# Reading an antibody interface on a FeoA-like domain

The surface covered by this binder centres on a short loop between a strand and a helix, and extends to a second helix and the target's N terminus. The target is a ferrous iron transporter FeoA-like domain-containing protein from Helicobacter. The binder is an antibody Fv with a heavy chain (HC) and a light chain (LC).

Target sequence: MTLYEGIEGQTYKIIQIKTPDETLAHRLLSLGLTKDSQIFLERFSSNKATLAIQINHSKLALRDSEAQIIIVEPL

Starting design: VH: QVQLQQSGAEVKKPGESLKISCEASGYNSTLSLIGWVRQMPGKGLEWMGIISIVQLYPRYSPPFQGQVTITADRSITTAYLEWSSLKASDTAMYYCARENLRYLEGGFGPWGQGTLVTVSS VL: DIQMTQSPDSLAVSLGERATINCESSQTLSRYPFFEADKAWYQQKPGQPPKLLISWVSNLASGVPDRFSGSGSGTSFTLTISSLQAEDVAVYYCQQDYGYIITFGQGTRLEIK

Every structure and binding outcome here comes from computation, and none has been measured. Binder residues carry HC or LC and are numbered sequentially along each chain, not by an antibody scheme. Residues without a prefix belong to the target.

The central loop runs from K18 to D21. Before it lies the strand bearing I15 and I17, and after it comes the helix bearing E22, A25 and L29. The second helix presents S65, Q68 and I69. Each round alters the best design so far, called the parent sequence.

## The central loop and its flanks

Round 1 combines HC I50F and HC E99D. HC I50, in CDR-H2, only grazes P20, while HC E99, in CDR-H3, forms a salt bridge with K18. The variant is likely to bind the target far less avidly than the parent sequence. No reliable pose emerges, so its contacts cannot be read. The phenylalanine may crowd the site, or the shorter aspartate may fall short of K18. Both changes are dropped.

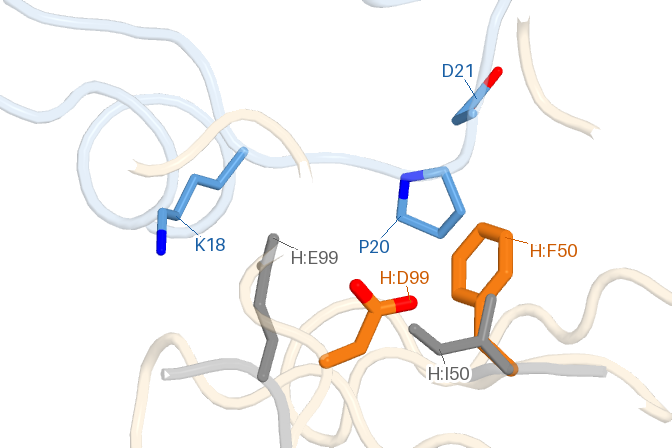
HC E99D and HC I50F are laid onto the earlier design's pose near K18, P20 and D21, with old side chains gray, new ones orange and target residues blue. In every panel, a dashed line is a polar contact in that particular model; the discussion ignores those that don't recur across predictions.

Round 2 makes HC E99N together with LC G99L and LC Y100M in CDR-L3. HC E99 pairs with K18, LC G99 has no steady contact, and LC Y100 rests against T19 and P20. In comparison to the parent sequence, this binder shows a predicted gain in affinity, and all three changes are carried forward.

HC N99 hydrogen-bonds to K18, LC M100 lies along K18, T19 and P20, and LC L99 brushes Q16, I17 and L29. The pose also shifts. HC L101 and the backbone of HC E105 now engage K18, and LC F34 trades I17 for T34, while HC L31 leaves T2 and HC L33 loosens from P20. A fuller enclosure of K18 may outweigh the lost salt bridge, but no single change can take the credit.

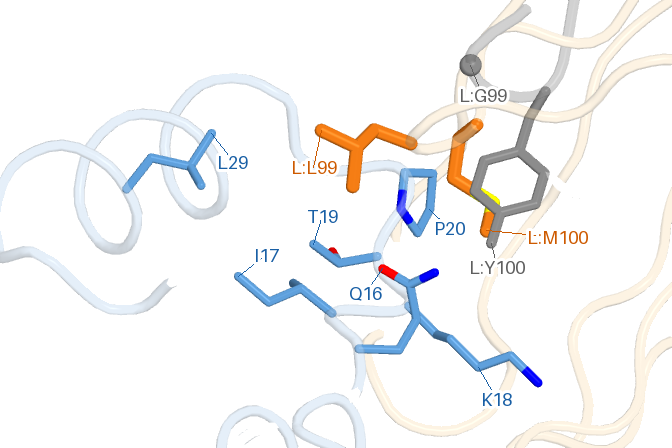
LC Y100M and LC G99L are shown with target residues Q16 to P20 and L29.

Round 3 pairs HC V54P in CDR-H2 with LC F34I in CDR-L1. HC V54 touches Q68. LC F34 contacts L29 and T34 and makes a backbone-to-backbone hydrogen bond with K35. Judged against the parent sequence, the pair is predicted to confer improved binding, and both changes are kept.

HC P54 meets S65 as well as Q68. LC I34 lacks the backbone bond but sits among Q16, I17, T34 and K35. Its neighbours rearrange: LC Y32 reaches L29, LC P33 reaches K35, and LC F35 gains A25 while leaving I15, Q16 and T34. The smaller, branched side chain may let CDR-L1 settle between strand and helix, although the proline could equally be responsible.

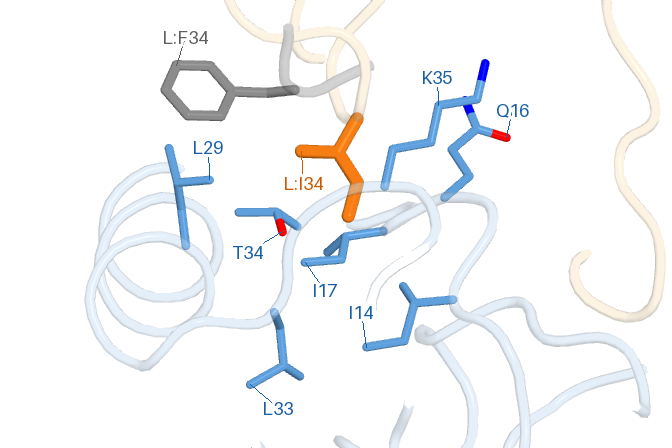
LC F34I is shown among target residues Q16, I17, L29, T34 and K35.

Round 4 makes one change in CDR-H3, HC L104P, where the leucine lies against I15 and Q16. After this change, the binder is expected to gain affinity over the parent sequence, so the proline stays. It keeps I15 but loses Q16, as does LC W56. The contacts therefore do not explain the gain. Proline restricts backbone motion and may hold the loop nearer its bound shape.

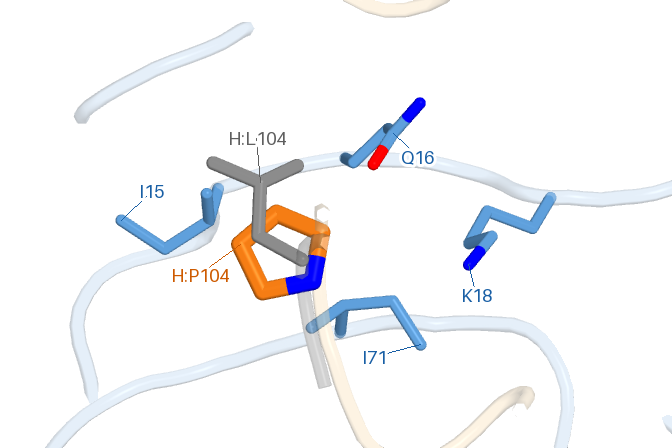
HC L104P is shown beside target residues I15, Q16, K18 and I71.

## The face of the loop around P20

Round 5 tests HC Y57D in CDR-H2, where the tyrosine covers P20 and D21. The variant is likely to bind far less avidly than the parent sequence and is discarded. HC D57 no longer covers P20 and brings a negative charge close to D21. Aromatic rings stack well on proline, so the change probably both removes useful packing and adds repulsion.

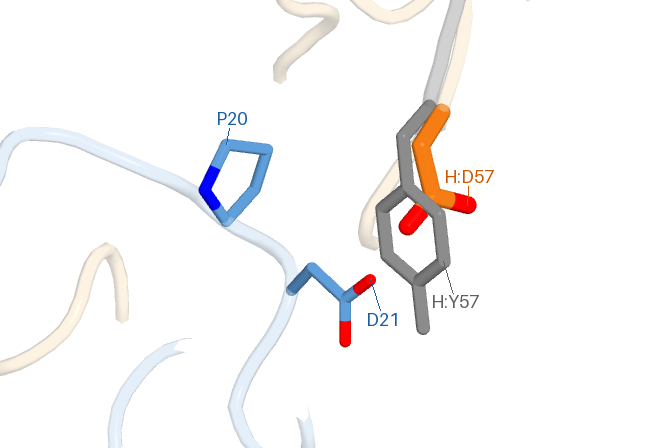
HC Y57D is shown next to target residues P20 and D21.

Round 6 tests HC S52R, also in CDR-H2, where the small serine sits against P20. Compared with the parent sequence, the binder shows a large predicted loss of affinity, and the serine is retained. The complex cannot be modelled with confidence. A plausible inference is that there is too little room beside P20 for a long, charged side chain.

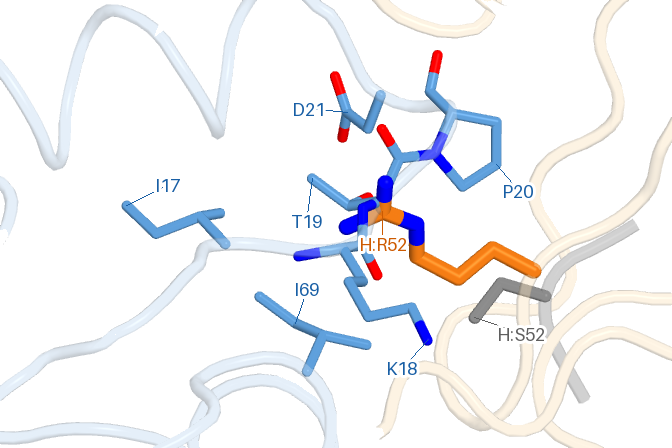
HC S52R is laid onto the earlier design's pose near target residues I17 to D21 and I69.

Round 7 combines HC L33Y and HC N99S. HC L33, in CDR-H1, makes only glancing contact with K18 and P20, and HC N99 hydrogen-bonds to K18. Judged against the parent sequence, the pair confers greatly diminished binding in the prediction, and neither change is kept.

HC Y33 lies along K18, T19 and P20 and hydrogen-bonds to the backbone of K18 and T19. HC S99 still bonds to K18, while LC F35 loses I17. This richer-looking interface does not account for the result, and it is a warning against judging a design by its added contacts.

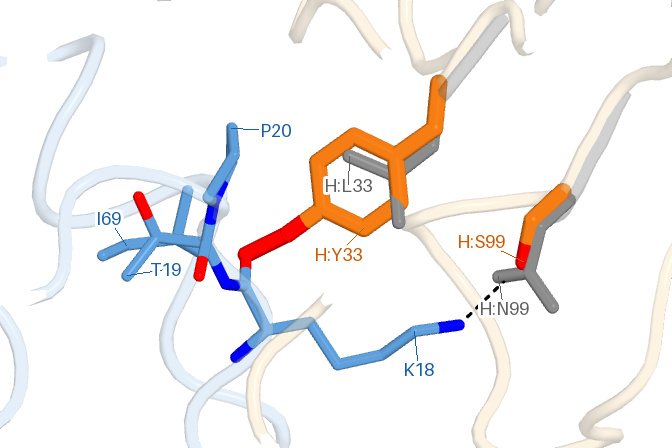
HC L33Y and HC N99S are shown with target residues K18, T19, P20 and I69.

## The helix bearing S65, Q68 and I69

Round 8 introduces HC L31W in CDR-H1, where the leucine now leans on Q68. With this change, the binder is expected to lose affinity relative to the parent sequence, so the leucine remains. The tryptophan also touches Q68 but finds no new partner, and HC L101 loses I69. The larger ring may disturb the neighbouring fit against this helix.

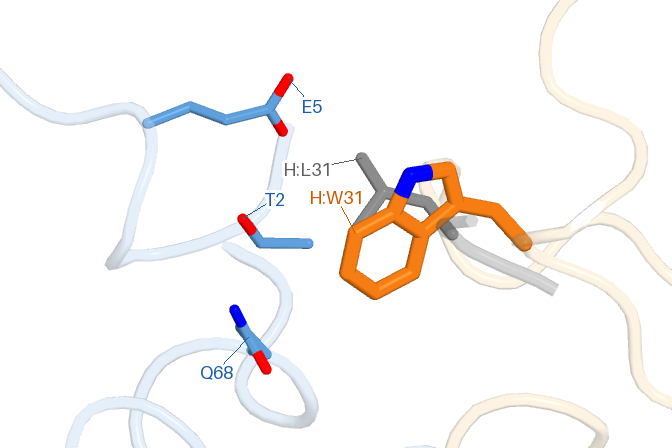
HC L31W is shown near target residues T2, E5 and Q68.

Round 9 tries HC P54Y, replacing the proline that contacts S65 and Q68. The variant is likely to bind much less avidly than the parent sequence and is set aside.

HC Y54 touches and hydrogen-bonds to Q68 but gives up S65. HC L31 loses Q68, and HC R102 loses its backbone bond with M1. New contacts from HC R102 to T2 and from LC L99 to E22 apparently do not compensate. Since valine and proline are both accommodated here, the position seems to suit a compact residue.

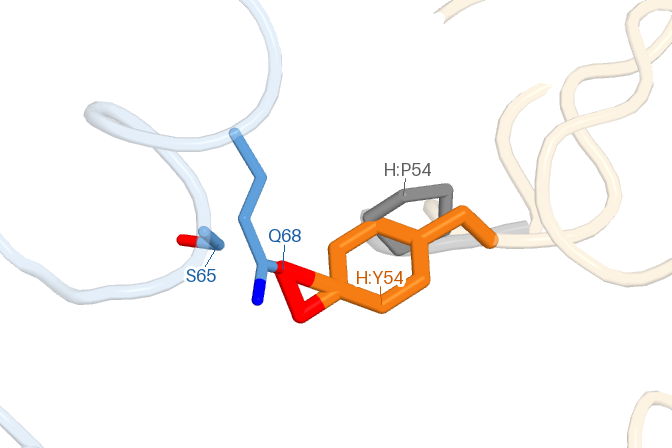
HC P54Y is shown beside target residues S65 and Q68.

Round 10 combines HC Q55M and LC F35M. HC Q55 hydrogen-bonds to T19 and contacts S65 and I69, linking the central loop to this helix. LC F35 covers I17, A25 and L29. Relative to the parent sequence, the binder shows a steep computed loss of affinity, and both changes are dropped.

HC M55 keeps only S65 and LC M35 only L29. LC I34 also loses Q16, I17 and K35, although LC W56 regains Q16. Methionine offers neither an amide for hydrogen bonding nor a broad, flat ring, so either replacement could be costly.

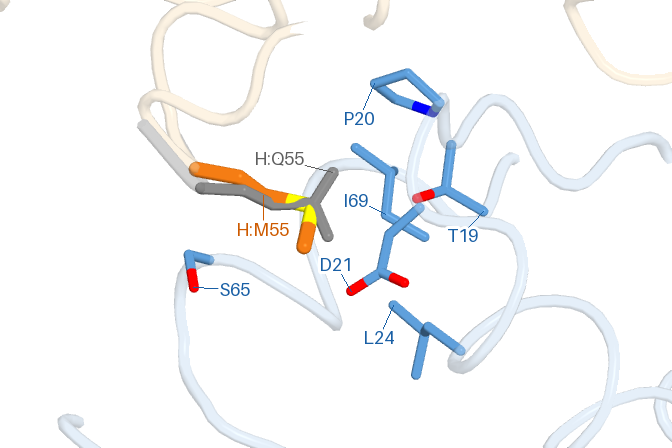
HC Q55M is shown among target residues T19, P20, S65 and I69.

## Around P20, E22 and the N terminus

Round 11 makes HC Y57I, LC L99H and LC M100Q. HC Y57 covers P20 and D21, LC L99 lightly touches E22, and LC M100 rests on P20. Judged against the parent sequence, the set is predicted to confer diminished binding and is not adopted.

HC I57 retains only D21. LC H99 skims E22 and A25, LC Q100 meets T19 and P20, and LC I34 gains I14. Losing the ring over P20 is a reasonable suspect, given round 5, but the more polar LC residues may contribute.

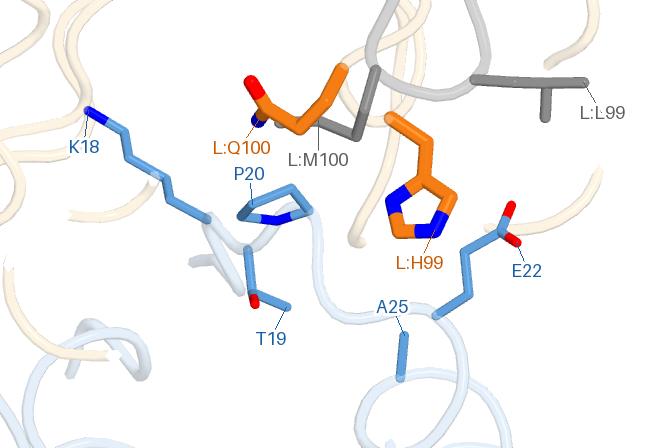
LC M100Q and LC L99H are shown with target residues K18, T19, P20, E22 and A25.

Round 12 pairs HC R59K with HC N100L. HC R59 lies against P20 and E22 and forms a salt bridge with the latter, while HC N100 bonds to K18 through its backbone. After these changes, the binder is expected to lose affinity relative to the parent sequence, which is retained.

The salt bridge, the P20 contact and the backbone bond all survive, and only the packing against E22 disappears. Arginine's broader tip may fit better, or the asparagine may help shape CDR-H3. The contacts do not decide between these readings.

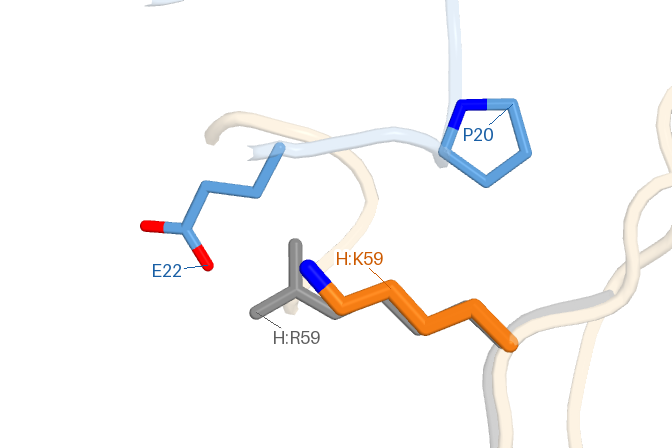
HC R59K is shown beside target residues P20 and E22.

Round 13 tests HC Y57F, removing the hydroxyl from the ring that covers P20 and D21. The variant is likely to bind about as well as the parent sequence, which keeps its tyrosine. HC F57 makes the same contacts. Together with the aspartate and isoleucine variants, this suggests that the ring matters and the hydroxyl is dispensable.

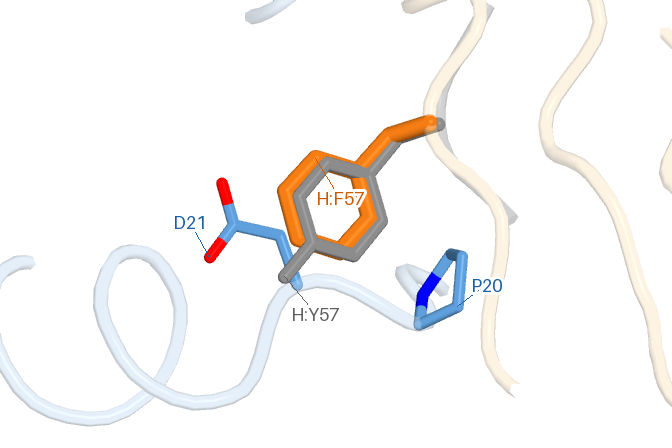
HC Y57F is shown against target residues P20 and D21.

Round 14 combines HC N99Y, HC R102H and LC F35Y. HC N99 hydrogen-bonds to K18. HC R102 shares a backbone bond with M1 and lies against E5, forming a salt bridge. LC F35 covers I17, A25 and L29. In comparison to the parent sequence, the binder shows a large predicted loss of affinity, and none of the changes is kept.

HC Y99 scarcely reaches K18, and HC Y103 loses its backbone bond to that lysine. HC H102 touches M1 and E5, but a hydrogen bond replaces the salt bridge. LC Y35 moves to Q16, and LC I34 loses Q16 and I17, while HC L101 gains I71. Several anchors appear to weaken at once, so the loss cannot be assigned to one.

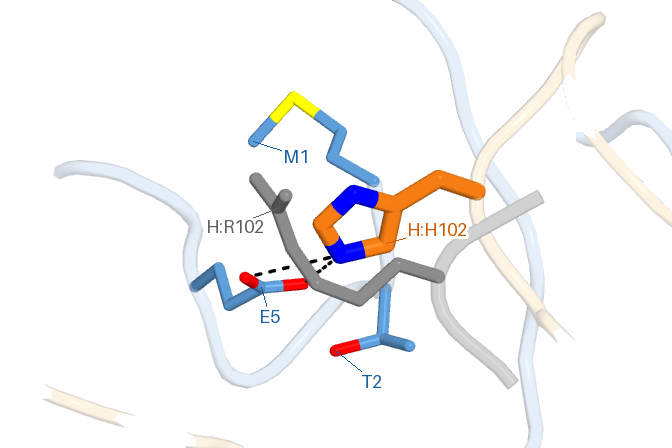
HC R102H is shown with target residues M1, T2 and E5.

Round 15 makes HC Y57T, LC F35W and LC M100F. HC Y57 and LC M100 both contact P20, the tyrosine also touches D21, and LC F35 covers I17, A25 and L29. Against the parent sequence, the set confers sharply diminished predicted binding and is discarded. No dependable pose is obtained. Threonine removes the ring at HC 57, and the larger LC side chains may fit poorly, but these explanations remain conjecture.

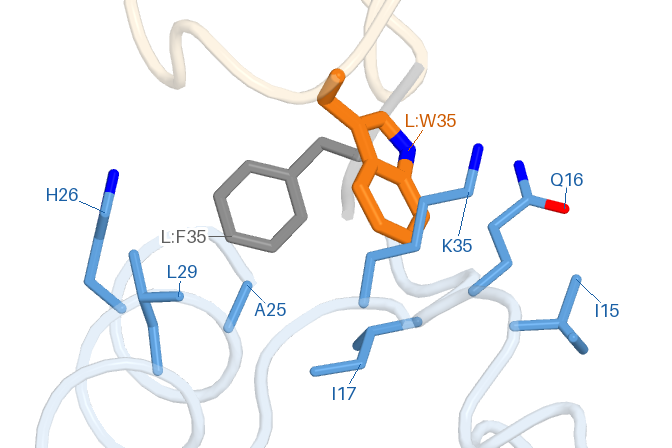
LC F35W is laid onto the earlier design's pose near target residues I17, A25, H26, L29 and K35.

## The interface as a whole

The best design is the one reached in round 4, carrying HC V54P, HC E99N, HC L104P, LC F34I, LC G99L and LC Y100M. It is predicted to bind far better than the starting design, and its interface is modelled with confidence.

Final design: VH: QVQLQQSGAEVKKPGESLKISCEASGYNSTLSLIGWVRQMPGKGLEWMGIISIPQLYPRYSPPFQGQVTITADRSITTAYLEWSSLKASDTAMYYCARNNLRYPEGGFGPWGQGTLVTVSS VL: DIQMTQSPDSLAVSLGERATINCESSQTLSRYPIFEADKAWYQQKPGQPPKLLISWVSNLASGVPDRFSGSGSGTSFTLTISSLQAEDVAVYYCQQDYLMIITFGQGTRLEIK

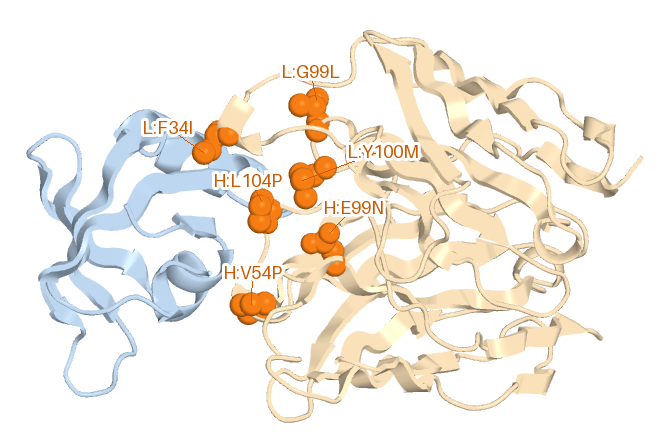
The whole final complex is shown with the target pale blue, the binder pale orange and the side chains that differ from the start as orange spheres.

The predictions favor a binder that encloses the central loop. K18 is held by a neutral amide at HC 99, the side chain of HC L101, and the backbones of HC N100, HC Y103 and HC E105. P20 appears to want tyrosine or phenylalanine at HC 57 and a small residue at HC 52, with LC M100 alongside.

On the flanks, the predictions favor proline at HC 104 against I15 and a compact residue at HC 54 against S65 and Q68. The best design also places LC I34 and LC F35 over the largely nonpolar patch around I17, A25 and L29. HC Q55 bonds to T19, and salt bridges join HC R59 to E22, HC R102 to E5 and LC E36 to K35. These features are worth preserving, although none is tested on its own.

The predictions argue against a negative charge at HC 57 beside D21, arginine at HC 52, and large aromatic rings at HC 31 or HC 54. An added hydrogen bond or contact is not enough to justify a change that disturbs the surrounding fit.